# Editing a minibinder against a Paenibacillus acyltransferase

The starting design is a 75-residue minibinder that lays its first helix across strands and loops of its target, dTDP-4-amino-4,6-dideoxy-D-galactose acyltransferase from Paenibacillus. All structures and binding outcomes here are computed; none is measured.

Target sequence: MLRLLHWDSIFFAMNMAEVSTTSPVTSSYFQHVIEKNQLDFIQALCKIDDITTIHFLENENFHLADTKVTFETRIDTNAQNKSSLVLATEHDFPVLQNMMTGLFKDSRYSCYPHIFNFEKVDELYKLWVKKSITGAFDDYCLVIKLNGEIIGFVTIKENLINRKARIGLLGIDLKHQNNGMGTKLLTELKVFLESRPIEQLVVSTQGRNYNALNLYIKCGYRIQKMESWYYWTRVLINARS

Starting design: MKELSPQELKAYARIIAKTLVAEELGLDDDEEIPHDMSELYEQVLKVVKKDGSYDYEKLKEMVKEWIKENMPGRI

A model of the two together, with the target as the first chain:
């Protein structure tokens, strides 16, 4: 099944879809949907061990674009501790917006500039944080401060039924990176969540983002799953290799 | 203490409302609720205690009534 990405299509000014399931999808159905909707781009995310889906995508001229690594950690309830993280407000957004320019250079979008305009990719992530401050996308945004200045942020989505939280975006100001601030942010986030009805924290990053991978490993997170992004484009991606 | 700030209570009320609406509509974690929920957030905020605790059954019924009024035919 192909699902149209209406918001993304308007945002990136191309006809975008994603693969929601390959079973029981045929090649002729797939080509029909591509032509009917005049698709320019299709994304697919599948587990690295889903060989049947991978072979189908390869046969349909999808190309491996990125690896998504999902980490998990446990949160132990402890209402006695108080985190130094504070909720961002709309008044904080101008500082966050300036900090975010070029911050996500290893994203699955930023590494394909012949498909995704760099300024639009920056705008995408800024909009993610903006919406999350008011709960319109993720549920809230927390900030970490150094000497009264915001130096980093994290967006969180909670599911109170499953008792799970998911990091959406995590960022440290470029001038404070490799200075222990990512570790500090994650430590304070766990303290924040210990007072919430949350027992599991999950985060994903791209396999090319070695700094993020190493940060989560260092902080004691475990790999939960690994997935691959596959892209189909009307213009072949390999024209840039 | 375990008392939430006013800002935290507002955020928590939104999370509770989103969770209960998603549960009633059978939505997955990544699905958006296609409706303005501002009125529901305010209603939920009025009944959530300062420590973030709430009467689950009361809120579940409040959410069901809100869905019937604002999203008819969805449940």
């Amino acid at each position: 099944m192909l699902r149209l990405l209406h918001w993304d299509s308007i945002f990136f000014a191309m006809n975008m879809a994603e693969v929601s399931t390959t079973s029981p999808v045929t090649s002729s159905y797939f080509q029909h949907v591509i032509e009917k909707n005049q698709l320019d781009f299709i994304q697919a995310l599948c587990k690295i061990d889903d060989i049947t889906t991978i072979h189908f995508l390869e046969n349909e001229n999808f190309h491996l674009a990125d690896t998504k690594v999902t980490f998990e950690t446990r949160i132990d309830t402890n209402a006695q501790n108080k985190s130094s993280l504070v909720l961002a407000t709309e008044h904080d957004f101008p500082v966050l917006q300036n900090m975010m320019t070029g911050l996500f250079k290893d994203s699955r979008y930023s590494c394909y500039p012949h498909i995704f305009n760099f300024e639009k990719v920056d705008e995408l992530y800024k909009l993610w944080v903006k919406k999350s401050i008011t709960g319109a996308f993720d549920d809230y945004c927390l900030v970490i401060k150094l000497n009264g200045e915001i130096i980093g942020f994290v967006t969180i989505k909670e599911n109170l039924i499953n008792r799970k939280a998911r990091i959406g975006l995590l960022g440290i100001d470029l001038k404070h990176q490799n200075n222990g601030m990512g570790t500090k942010l994650l430590t304070e986030l766990k303290v924040f969540l210990e007072s919430r009805p949350i027992e599991q924290l999950v985060v994903s990053t791209q396999g090319r983002n070695y700094n993020a991978l190493n940060l989560y490993i260092k902080c004691g997170y475990r790999i939960q799953k690994m997935e691959s992004w596959y892209y189909w484009t009307r213009v072949l991606i390999n024209a840039r290799s | 203490m375990k008392e939430l700030s006013p800002q935290e209570l507002k955020a928590y009320a939104r999370i509770i409302a989103k969770t209960l609406v998603a549960e009633e509509l059978g939505l997955d974690d990544d699905e958006e609720i296609p409706h303005d929920m501002s009125e529901l957030y305010e209603q939920v905020l009025k009944v959530v205690k300062k420590d973030g605790s709430y009467d689950y059954e009361k809120l579940k019924e409040m959410v069901k009534e809100w869905i019937k009024e604002n999203m008819p035919g969805r449940i």

At the center of the interface, binder I15 nestles against target D139, Y140, E158 and L160. Binder K18 forms a salt bridge with target D139, while binder T19 rests on the target's L160–I161 loop. Beyond the helix, binder D29 hydrogen-bonds to target K157 and N159.

Each design edits the baseline, meaning the best binder so far, and is compared with it.

## 1. R14F+I16M

Is R14F+I16M likely to gain or lose affinity?

Prediction: It is likely to lose affinity, so the baseline stays. Binder R14 hydrogen-bonds to the backbone of target T134, and binder I16 only grazes target L160. A phenylalanine side chain cannot make that bond, which may matter, but the variant has no reliable pose and neither edit is tested alone.

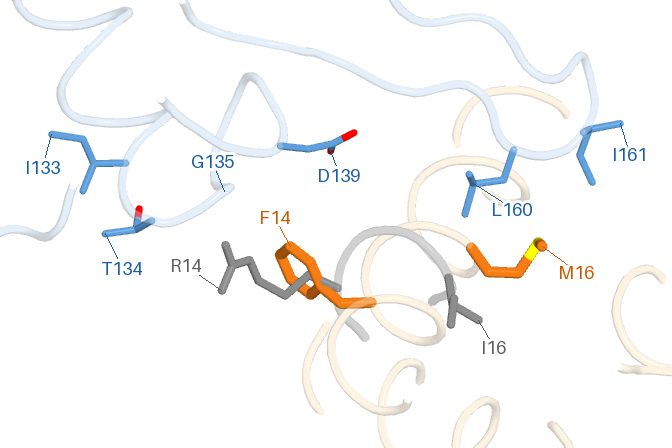
R14F+I16M near target T134 and L160, with old side chains in gray, new ones in orange and target residues in blue. The close-ups each come from a single predicted structure, whose polar contacts are dashed; the description keeps to bonds found in a majority of the models.

## 2. R14Y+D30Y

What does R14Y+D30Y do to the interaction?

Prediction: It loosens the interaction, and the edits are dropped. Binder R14, with its bond to target T134, again gives way to a ring, while binder D30 has only a faint contact with target K157 to lose. Arginine may suit the exposed backbone better, though the tyrosines cannot be placed with confidence.

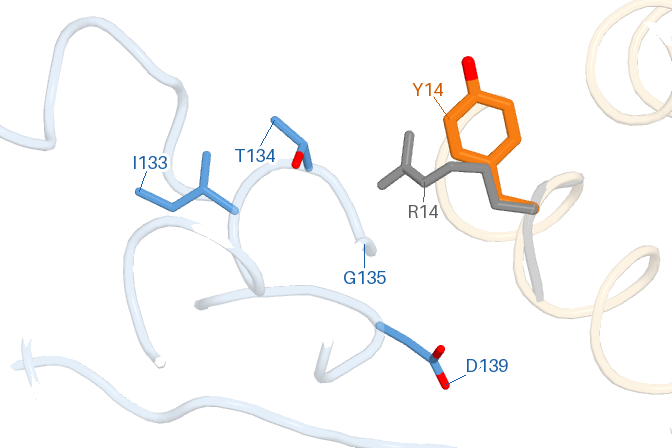
R14Y, overlaid on the earlier design's pose, near target T134 and D139.

## 3. K18R+T19N

Does binding rise after K18R+T19N?

Prediction: Yes, it rises sharply, and this design becomes the baseline. Binder R18 keeps the salt bridge to target D139 and trades a backbone hydrogen bond at G135 for one at E158. It also lies against target K157 despite their like charges.

Where binder T19 simply rests on the loop, N19 hydrogen-bonds to the backbone of target E158 and L160. Both new side chains seem suited to the backbone groups available where the strand ends, but their contributions cannot be separated.

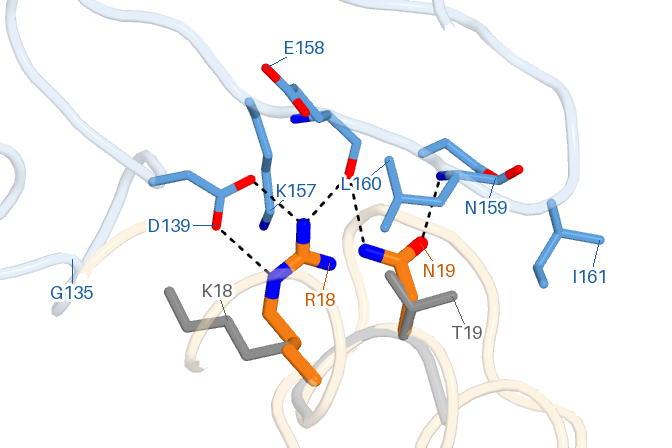
K18R+T19N beside target D139, K157, E158 and L160.

## 4. E8H+N19L

Is the E8H+N19L variant a stronger binder?

Prediction: No, it is far weaker, and the baseline stands. Binder E8 sits against target L87, and binder N19 bonds to the backbone of target E158 and L160. Leucine is close to asparagine in size but lacks its amide, a plausible cause of the loss. The variant's own contacts are too uncertain to confirm this.

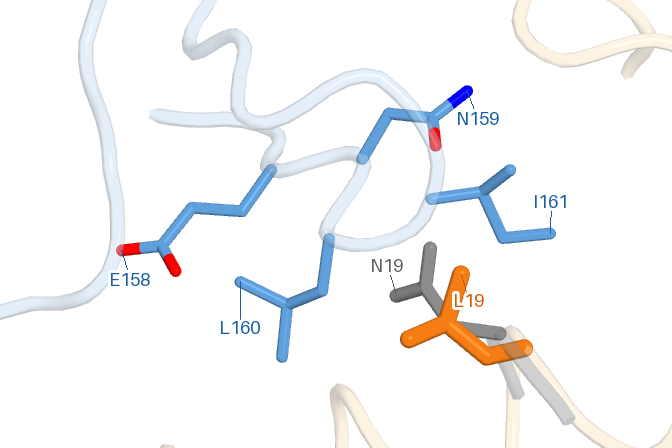
N19L beside target E158 through I161.

## 5. K2Q+N19Y

Should K2Q+N19Y gain or lose affinity?

Prediction: It should lose a great deal, so neither edit is kept. Binder position 2 only skims the target before and after. Binder Y19 leans on target L160 and I161 without asparagine's backbone bonds, and binder Y12 and R18 lose their packing on target L160 and K157, respectively. A bulky ring appears to be a poor substitute for the small amide.

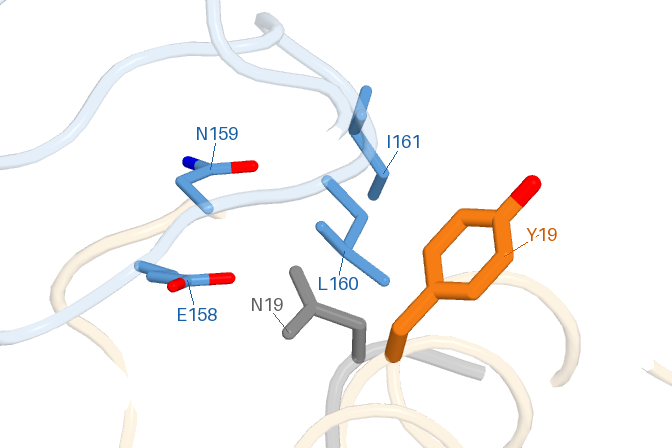
N19Y with target E158, L160 and I161.

## 6. K2Y+I15M

How does K2Y+I15M affect the interaction?

Prediction: It loosens the interaction greatly, leaving the baseline in place. Binder K2 hardly reaches the target, whereas binder I15 fits among target D139, Y140, E158 and L160. A longer, more flexible methionine may fit that site badly, but without a dependable pose the cause stays open.

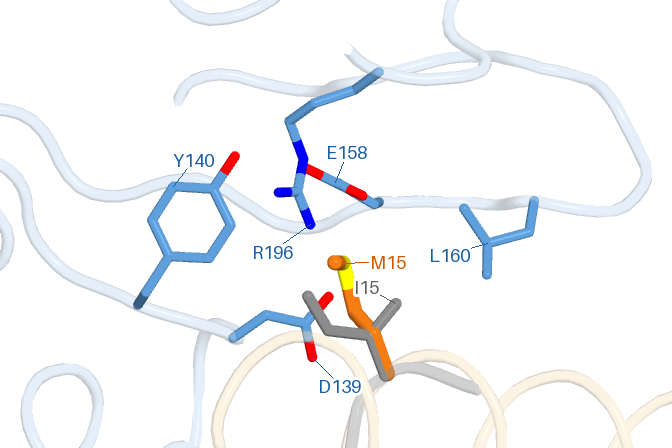
I15M, overlaid on the earlier design's pose, among target D139, Y140, E158 and L160.

## 7. K2R+L20Y

Does K2R+L20Y increase binding?

Prediction: Yes, binding rises, and both edits join the baseline. Binder K2 only brushes target A79 and S195, while R2 packs against S195, albeit near the positive charge of target K82. Binder position 20 makes no consistent contact in either form, and binder R14 loses a bond to the backbone of target D139. These contacts do not readily explain the gain.

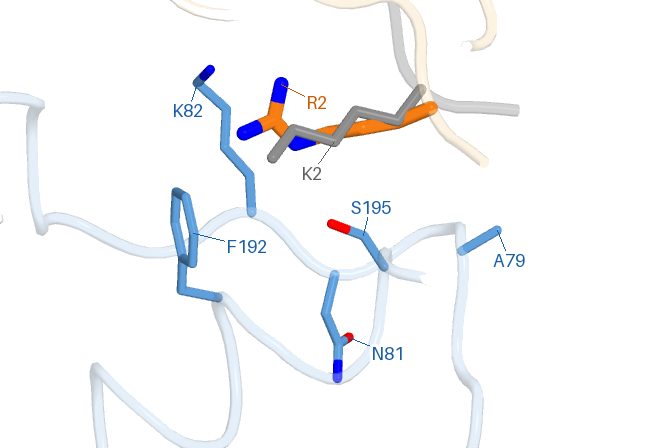
K2R near target A79, K82 and S195.

## 8. E8H+I15V

Does E8H+I15V make a stronger binder?

Prediction: No, it binds about as well, so the baseline is unchanged. Binder H8 keeps the contact with target L87 and adds F192. Binder V15 touches the same residues as isoleucine, suggesting that either compact, branched side chain fits. The tolerance of E8H here also points to N19L as the likelier problem in design 4.

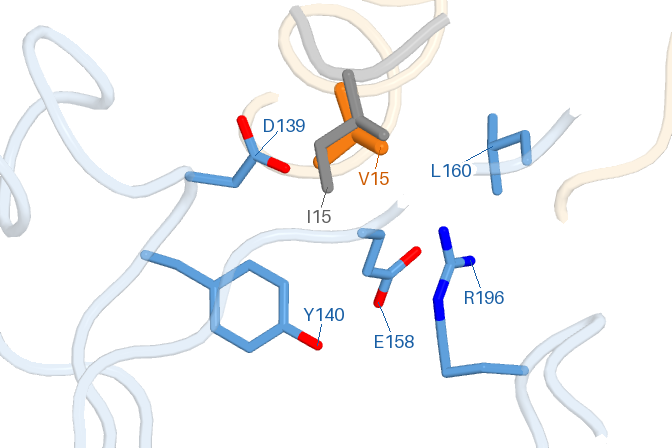
I15V among target D139, Y140, E158 and L160.

## 9. M1I+D29M

Is affinity likely to be gained or lost with M1I+D29M?

Prediction: It is likely to be lost, and the edits are set aside. Binder M1 lies on target R196 and P197, contacts that I1 does not hold. Binder M29 retains the backbone bond to target K157 and packs along that strand, but gives up aspartate's hydrogen bond to target N159. Either loss may outweigh a new salt bridge between binder D30 and target R166.

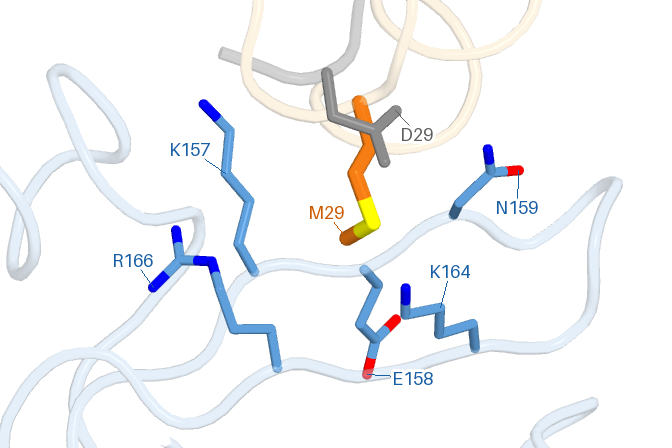
D29M beside target K157, E158 and N159.

## 10. I16V+E23D

What happens to the interaction with I16V+E23D?

Prediction: Nothing notable; the interaction holds and the baseline stays. Each side chain loses a carbon, yet binder V16 still meets target L160 and binder D23 still meets target I161. The extra length seems dispensable, as does the packing of binder Y12 on target R196, which disappears here.

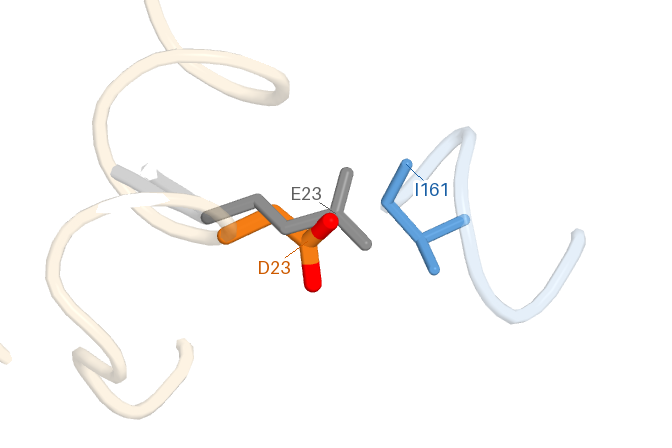
E23D next to target I161.

## 11. Y12H+E69K

Does binding go up after Y12H+E69K?

Prediction: Yes, it goes up, and both edits carry forward. Binder Y12 rests against target L160 and R196, whereas H12 hydrogen-bonds to R196. A neutral histidine can accept such a bond from arginine, which may explain the gain. Binder R14 also recovers its bond to the backbone of target D139. Binder position 69, in the third helix, has no stable target contact, but its charge reversal could contribute indirectly.

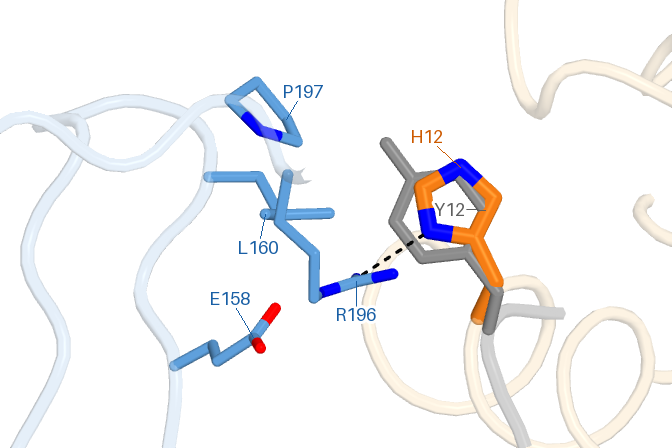
Y12H near target L160 and R196.

## 12. A11V+E23D

Is A11V+E23D stronger than the baseline?

Prediction: No, it binds about equally and is not adopted. Binder V11 reaches target L87 and Y140, where alanine has no lasting contact, and binder D23 again preserves the contact with target I161. The added hydrophobic packing brings no evident benefit.

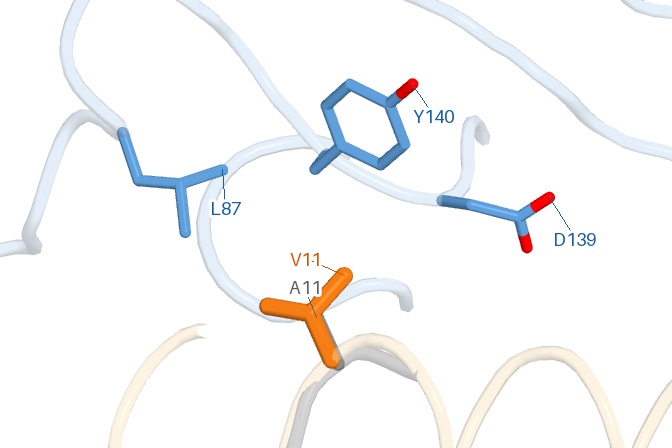
A11V near target L87 and Y140.

## 13. Q7M+N19F

Would Q7M+N19F gain or lose affinity?

Prediction: It would probably lose heavily, so the baseline remains. Binder M7 touches target L87 and T89 but lacks glutamine's bond to the A88 backbone. Binder F19 sits on target L160 and I161 without asparagine's bonds, while binder Y20 and E23 lose contact with I161. Both edits remove hydrogen bonds, though the result echoes the earlier replacements of N19.

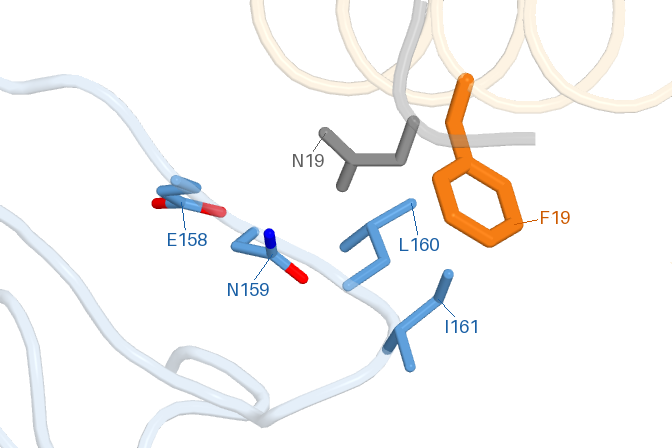
N19F beside target E158, L160 and I161.

## 14. H12D+R18N

What effect does H12D+R18N have on the interaction?

Prediction: It loosens the interaction severely, and both edits are discarded. Binder D12 replaces histidine's hydrogen bond to target R196 with a salt bridge. Binder N18 manages only a hydrogen bond to target D139, losing arginine's salt bridge there and its contacts with target K157 and E158. Lost charge and reach at position 18 seem the likelier cause, although H12D may share the blame.

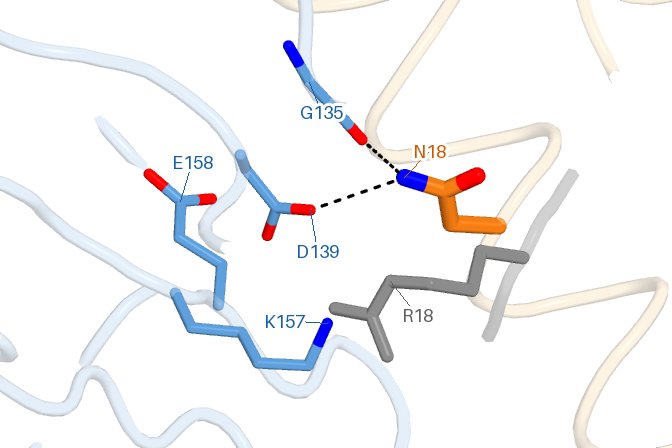
R18N near target D139, K157 and E158.

## 15. I16V+D28G

Does binding rise with I16V+D28G?

Prediction: No, it stays flat, and the baseline is retained. Binder position 16 just brushes target L160 with either side chain, and position 28 never settles on the target. Little changes at the interface, consistent with the outcome.

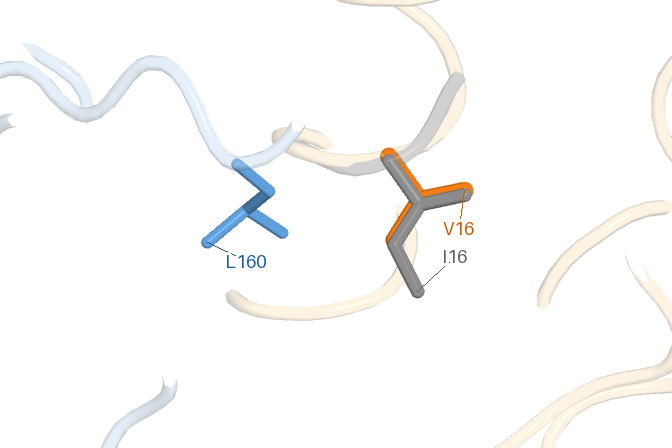
I16V next to target L160.

## 16. E32P+K49N

Is the E32P+K49N variant a stronger binder?

Prediction: No, it binds about as well, and the edits are not kept. Both positions lie in binder loops without persistent target contacts before or after, which probably explains the tolerance.

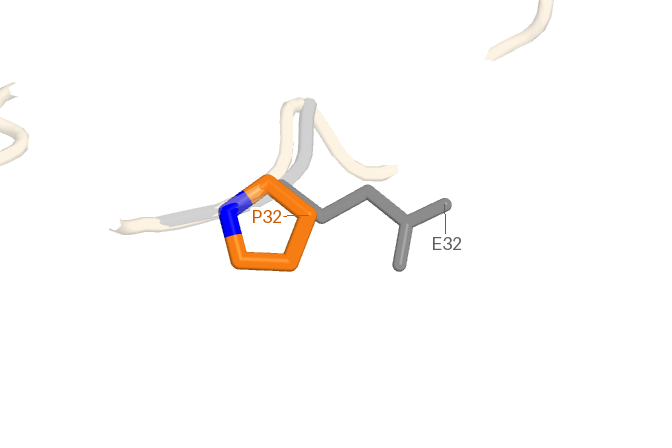
E32P, with no target residue near enough to draw.

## Which design is best overall?

Design 11 is predicted to be the best, binding far better than the start. It carries K2R+Y12H+K18R+T19N+L20Y+E69K, and its interface is modelled with confidence.

Final design: MRELSPQELKAHARIIARNYVAEELGLDDDEEIPHDMSELYEQVLKVVKKDGSYDYEKLKEMVKEWIKKNMPGRI

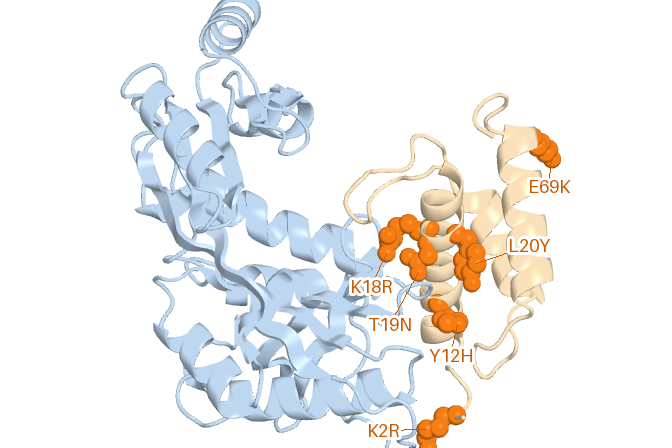
The final complex, with the target in pale blue, the binder in pale orange and side chains that differ from the start as orange spheres.

## What does this target want from a binder?

The predictions favor a helix that hydrogen-bonds to the target's exposed backbone around a compact hydrophobic center. The clearest preference is for binder R18 with N19: a long, positive side chain spanning target D139 and E158, and a small amide bonding to the backbone of E158 and L160. At binder position 15, branched isoleucine or valine fits.

With less certainty, they favor binder R14 against the target T134 backbone, binder Q7 against the A88 backbone, binder H12 facing target R196, and binder D29 bonding to target N159. Binder positions 16 and 23 tolerate shorter side chains, and the loop edits at 28, 32 and 49 make little difference.

The predictions argue against leucine or aromatic rings at binder position 19, a short neutral residue at 18, aromatic rings at 14 and possibly methionine at 15, although each appears only alongside another edit. On this surface, designs that trade hydrogen bonds for hydrophobic bulk are repeatedly predicted to bind more weakly.